Biochemist: The target is a bacterial PqqD family protein: MARHEDRALPTRVAAAVFKRLPEGGVLFSTETEVYFGVGEVGARIWELLPPAAHTVDEMVAILSAKYHDVTADQIRADVERFLGELLDNGLVAYDPAHPSGGPAIS

The starting minibinder is: QEDSLSLKGFSKRRKELFDEEETEKLKKELKKRLSKIVEDPEEKKLADEFIERLTENPNFYPNDLPLTFEELVDVMVDVILQLIKQQ

The two are predicted to dock like this:
Amino acid sequence: MARHEDRALPTRVAAAVFKRLPEGGVLFSTETEVYFGVGEVGARIWELLPPAAHTVDEMVAILSAKYHDVTADQIRADVERFLGELLDNGLVAYDPAHPSGGPAIS
Amino acid sequence: QEDSLSLKGFSKRRKELFDEEETEKLKKELKKRLSKIVEDPEEKKLADEFIERLTENPNFYPNDLPLTFEELVDVMVDVILQLIKQQ
Repeated sequence: MARHEDRALPTRVAAAVFKRLPEGGVLFSTETEVYFGVGEVGARIWELLPPAAHTVDEMVAILSAKYHDVTADQIRADVERFLGELLDNGLVAYDPAHPSGGPAIS
Repeated sequence: QEDSLSLKGFSKRRKELFDEEETEKLKKELKKRLSKIVEDPEEKKLADEFIERLTENPNFYPNDLPLTFEELVDVMVDVILQLIKQQ
């Protein structure tokens, strides 16, 4: 059991447009004019970004309560990978006070 | 399963653009939908400009999304409204 620091979630950028669809969603960057398809869980992660949840642990807890057949460790890994993809594509950003998802302030 | 947590970017491609008839159908539907929502004359002008830009943009490839025509229209209406607000 490895210890981890609870990380602040990034926030959605103003340039990101999200449209929820029956089985997922579409993201669009008004800066790059690129569309991104997301599946149901990806759409749920997007919807849980601040202010709905504020930390990775909070998001993982919410998703774990819904997806019982997947371990919390696997959910965390998938969340962090997806957030990384969102960050790499300029769809989310960290608060300047907590760049790179610094530890949540306790 | 594994794709439910993937962000699938849409690589633009020119070779799979809508044909001219499909593009005109999309433009007409977008104009129809946006005219019911946008009332300000300057915003109506912006909407028309964004319709042309997005439907003629070779990097805009809805054919790679498994979207119905109606879903595509819904997405593009929301995108254009957001673009107008960002002006």

Structural biologist: Every structure and binding effect here is computed, not measured.

Biochemist: What does the binder replacement L67→R do?

Structural biologist: L67, in a loop, rests against target V26. The replacement is predicted to be beneficial and becomes the running best. R67 meets target E23, while binder L65 gains target L21 and E23, and binder L83 gains target F28. A strongly polar side chain probably suits this acidic loop.

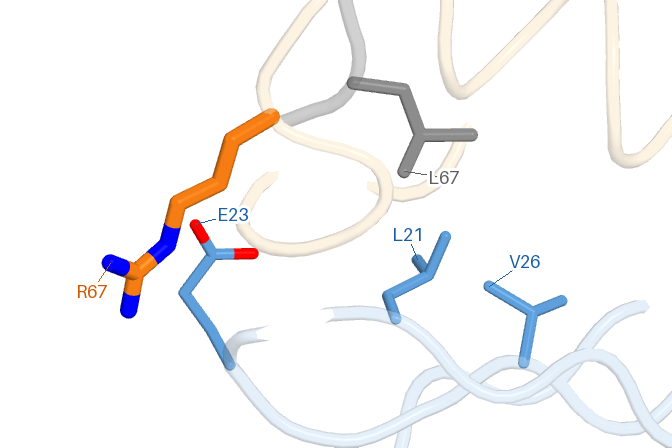
L67→R near target L21, E23 and V26, with the old side chain gray, the new orange and target residues blue. Each close-up shows one of several predicted models, with close polar atoms joined by dashes; the text counts only contacts that most of the models share.

Biochemist: And R67→Y?

Structural biologist: R67 lies against target E23. The tyrosine candidate ranks lower, so arginine stays. Y67 touches target L21, E23 and V26, but binder L65 loses L21 and E23. The less polar ring may make its contacts at its neighbor's expense.

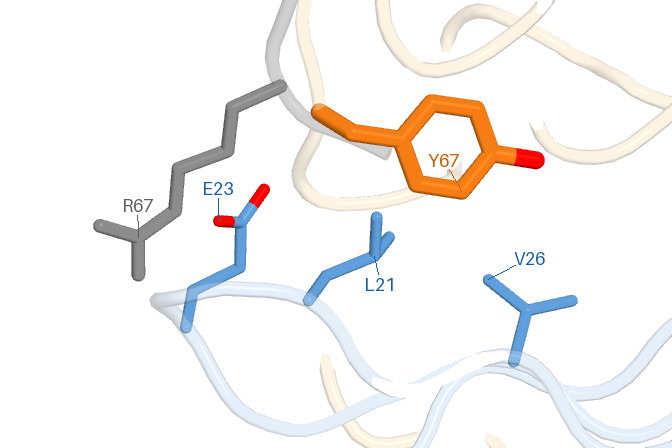
R67→Y with target L21, E23 and V26.

Biochemist: What about L83→Q?

Structural biologist: L83, in helix 3, contacts target F28 and T30. Glutamine is disfavored by the calculation. It reaches both residues, and binder R67 even gains a salt bridge to target E23, but an amide is probably a poorer partner than leucine for the hydrophobic ring of F28.

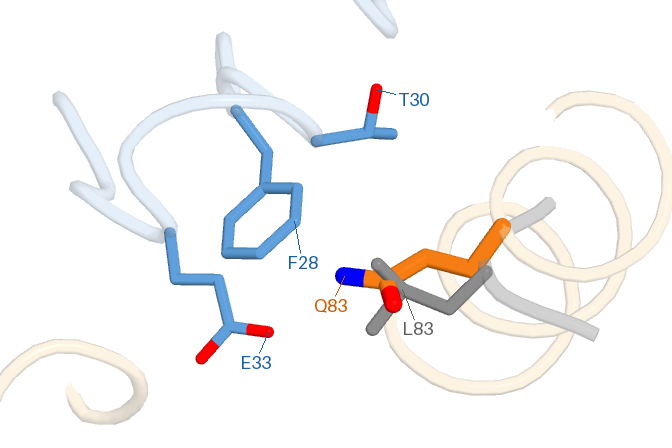
L83→Q with target F28, T30 and E33.

Biochemist: How does R53→E fare?

Structural biologist: R53, in helix 2, forms a salt bridge with target E33. The replacement is predicted to be strongly deleterious. No reliable binding arrangement emerges, plausibly because reversing the charge turns attraction into repulsion.

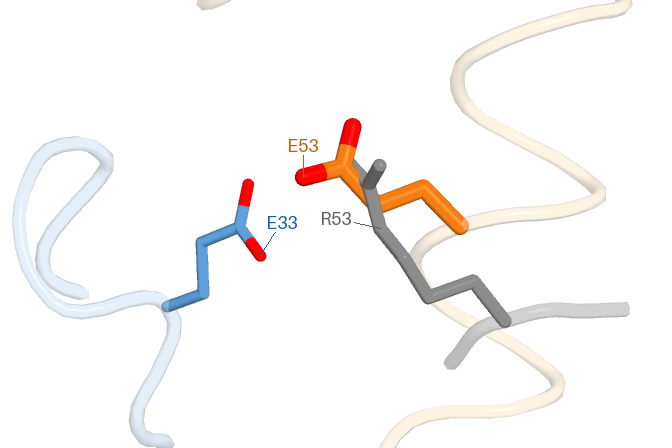
R53→E with target E33.

Biochemist: What happens with L83→R?

Structural biologist: The running best still has leucine against target F28 and T30. This candidate ranks far lower and cannot be placed with confidence. Together with glutamine, it suggests that this patch tolerates polarity poorly, and a long, charged side chain even less.

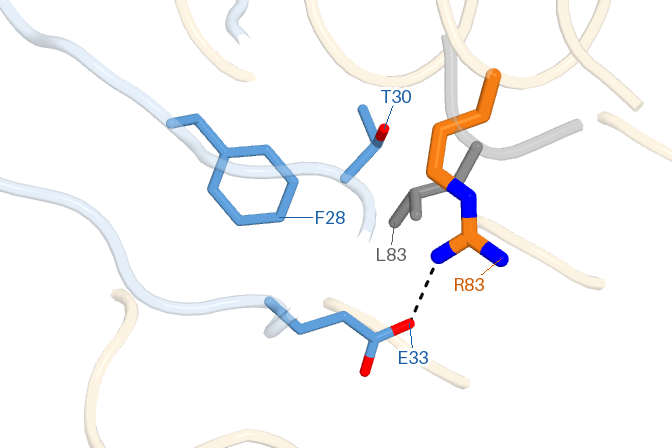
L83→R with target F28, T30 and E33.

Biochemist: And L7→T?

Structural biologist: L7, in a loop, nestles against target F36, F82, E85 and L86. Threonine is predicted to be neutral and is not adopted. T7 has no consistent target partner. Binder P66 gains target V26, while binder L65 and L83 lose target L21 and F28, respectively. The contacts don't explain why these losses cost so little.

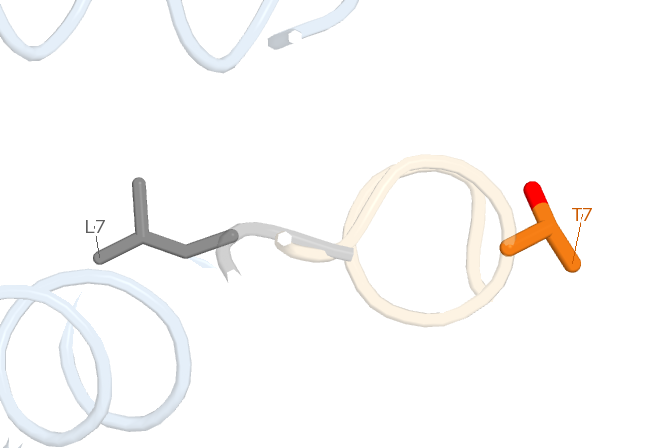
L7→T, with the old binder laid onto the new pose.

Biochemist: What does R53→W do?

Structural biologist: It replaces the arginine paired with target E33. The result is a much poorer predicted binder, with no dependable pose. Tryptophan's bulk presumably cannot substitute for the charge pair.

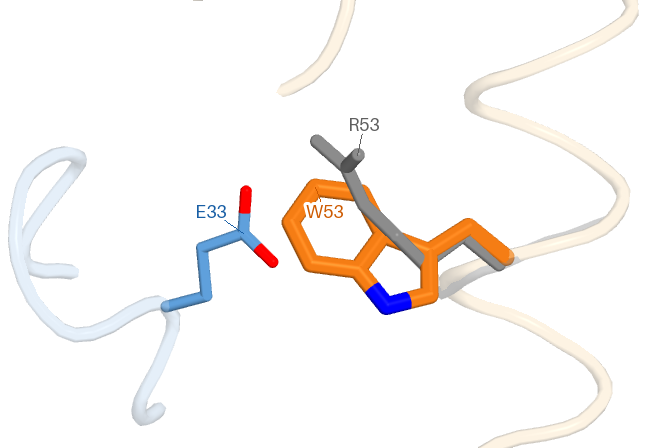
R53→W laid onto the earlier design's pose, with target E33.

Biochemist: And R53→Y?

Structural biologist: The starting point is the same bridge to target E33. The calculation strongly disfavors tyrosine and leaves the binder's placement uncertain. Its hydroxyl can form hydrogen bonds, but the missing positive charge may matter more.

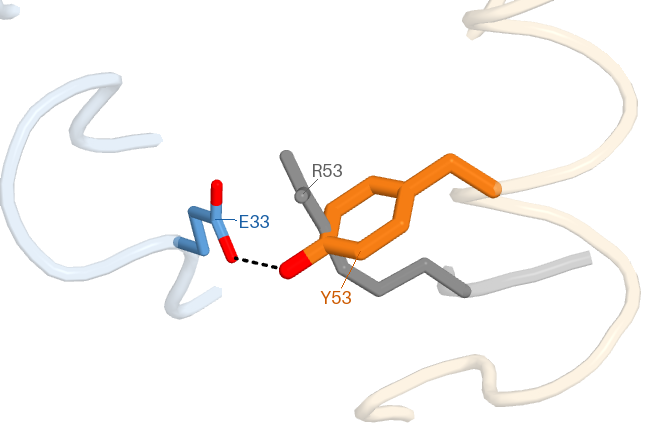
R53→Y with target E33.

Biochemist: What about its neighbor, L54→V?

Structural biologist: L54, also in helix 2, leans on target F28. Valine ranks lower. It keeps no steady target contact, and binder L83 loses F28 too, although binder F60 gains target E33 and binder Q82 hydrogen-bonds to the backbone of target A14. Valine is probably too short to cover the ring.

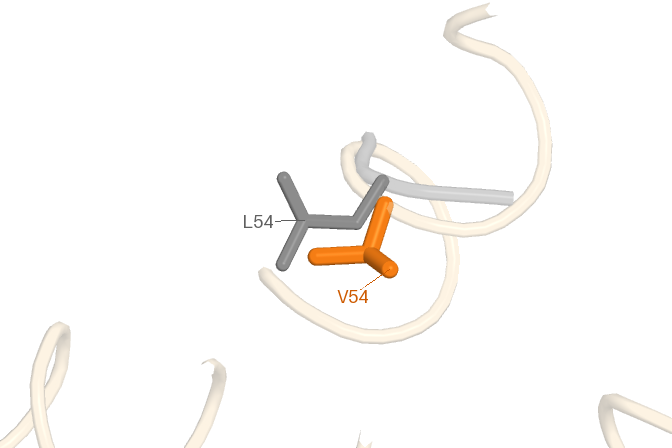
L54→V, with the old binder laid onto the new pose.

Biochemist: How does Q86→N compare?

Structural biologist: Q86, in helix 3, touches and hydrogen-bonds to target T30. The candidate ranks about level, so glutamine stays. The shorter N86 only grazes T30, and binder L65 loses target L21. That hydrogen bond seems to contribute little.

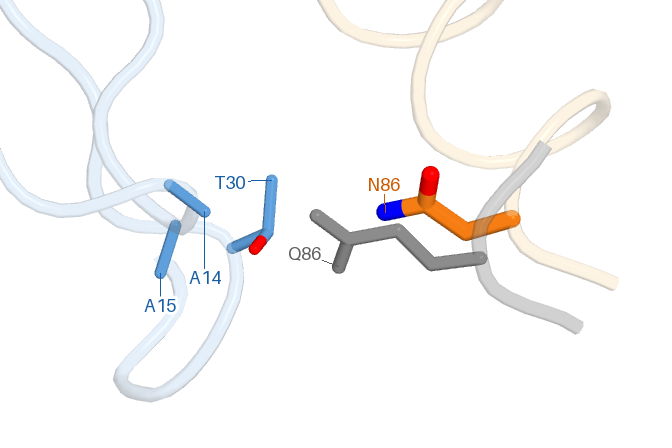
Q86→N with target A14, A15 and T30.

Biochemist: And R67→N?

Structural biologist: R67 sits against target E23. Asparagine is predicted to be neutral, and the running best is unchanged. N67 hydrogen-bonds to E23, while binder L83 loses target F28. A strongly polar partner for E23 apparently suffices without a positive charge.

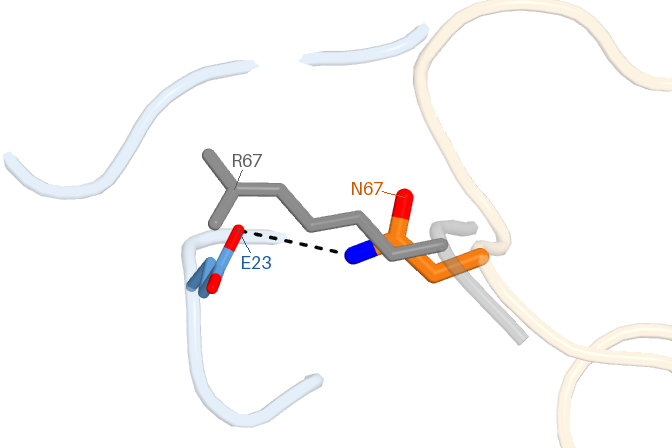
R67→N with target E23.

Biochemist: What happens with R53→Q?

Structural biologist: Here arginine supplies the salt bridge to target E33. Glutamine is predicted to destabilize the complex greatly, and no trustworthy pose remains. Unlike at binder position 67, a neutral amide seems insufficient.

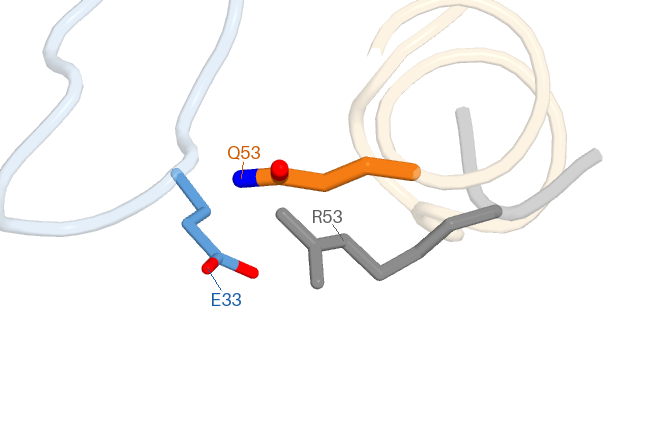
R53→Q with target E33.

Biochemist: What about V75→A?

Structural biologist: V75, in helix 3, fits against target K19, V26 and Y35. Alanine ranks far lower, without a convincing bound structure. Trimming the side chain probably leaves a gap in the hydrophobic packing against these strands.

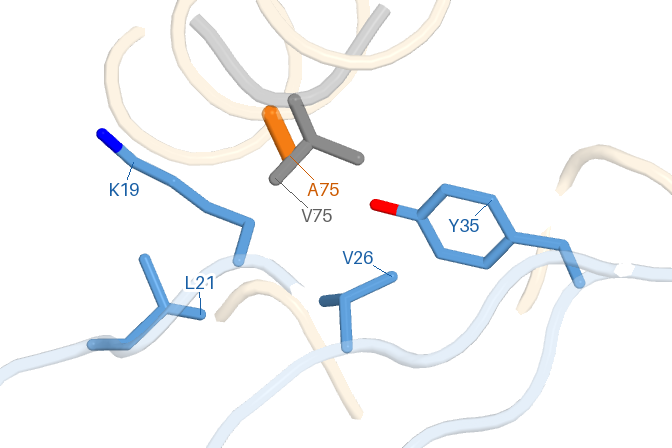
V75→A with target K19, L21, V26 and Y35.

Biochemist: And R53→N?

Structural biologist: R53 still pairs with target E33 in the running best. Asparagine is predicted to be highly deleterious, and its contacts cannot be reliably assigned. Being short and uncharged, it likely offers neither arginine's reach nor its attraction.

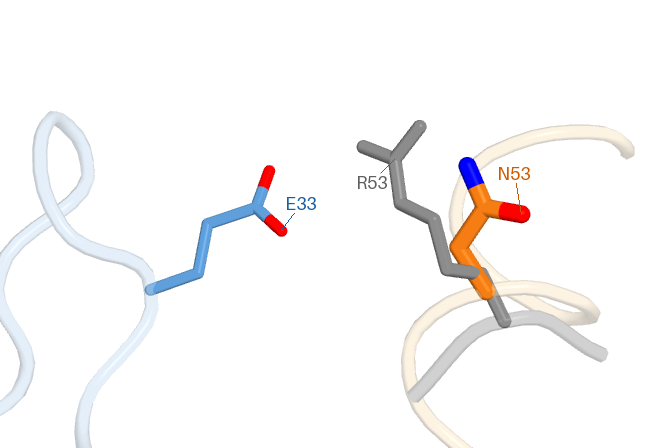
R53→N with target E33.

Biochemist: How does L5→W fare?

Structural biologist: L5, in the N-terminal loop, only brushes target D78 and R81. This candidate is a far better predicted binder and becomes the running best. The pose shifts, and W5 settles among target V41, L63, Y67, V70, I75 and D78, with a hydrogen bond to D78 and a backbone hydrogen bond to target D69. Binder D3 gains target K66 and Y67, forming a salt bridge with K66, while binder L65 and L83 lose target L21 and F28, respectively. The large indole probably fills a hydrophobic pocket that leucine leaves unused, while offering its NH to a polar partner.

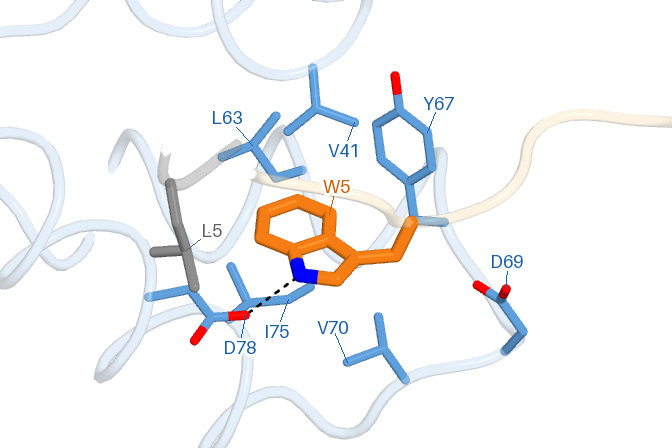
L5→W, with the old binder laid onto the new pose, among target V41, L63, Y67, D69, V70, I75 and D78.

Biochemist: What does Y61→K do?

Structural biologist: Y61, in the binder's strand, lies against target V34 and F36 and makes backbone-to-backbone hydrogen bonds with target Y35 and G37. Lysine is heavily disfavored by the calculation. K61 holds no lasting target contact, and binder N59 loses its backbone bond to Y35, though binder F10 gains target N89 and L91. Aromatic packing probably helps hold the paired strands together.

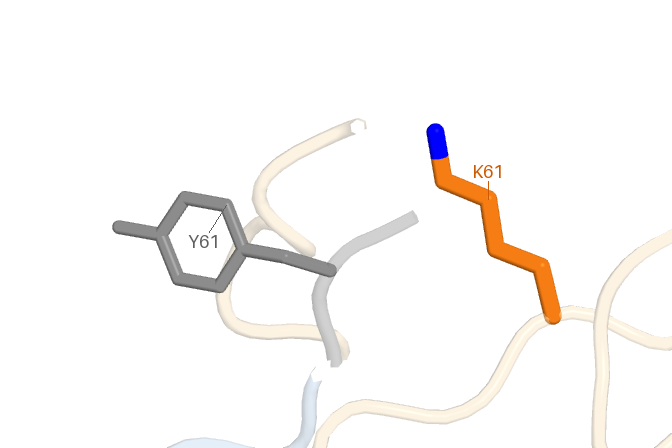
Y61→K, with the old binder laid onto the new pose.

Biochemist: Which design is best overall?

Structural biologist: The one carrying L67→R and L5→W, which ranks far above the start and has a confidently predicted interface: QEDSWSLKGFSKRRKELFDEEETEKLKKELKKRLSKIVEDPEEKKLADEFIERLTENPNFYPNDLPRTFEELVDVMVDVILQLIKQQ

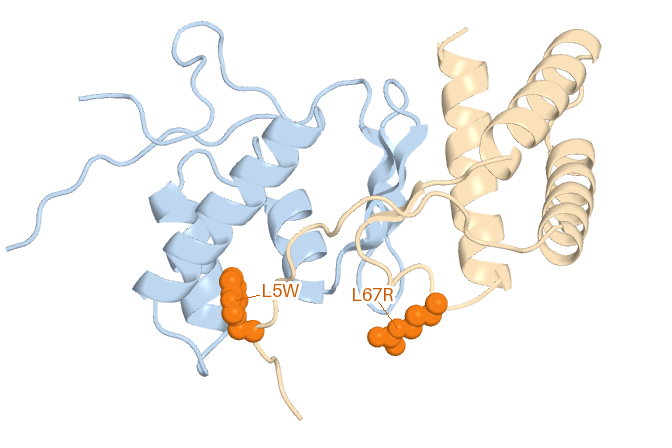
The final complex, with the target pale blue, the binder pale orange and the replacements L5→W and L67→R as orange spheres.

Biochemist: So what does this target want from a binder?

Structural biologist: The predictions favor tryptophan at binder position 5, in the pocket around target V41, L63 and I75, and arginine at binder position 53, opposite target E33. They favor binder Y61 on a strand paired with target Y35 and G37. The target's strands also prefer hydrophobic cover: binder V75 against V26 and Y35, and binder L54 and L83 around F28 and T30. Facing target E23, binder position 67 does best with a strongly polar residue, arginine or asparagine.

On the binder, they argue against losing the positive charge at 53, shortening 54 or 75, putting polar or charged residues at 83, and exchanging the ring at 61 for lysine. Positions 7 and 86 appear more forgiving, though each judgment rests on a single replacement.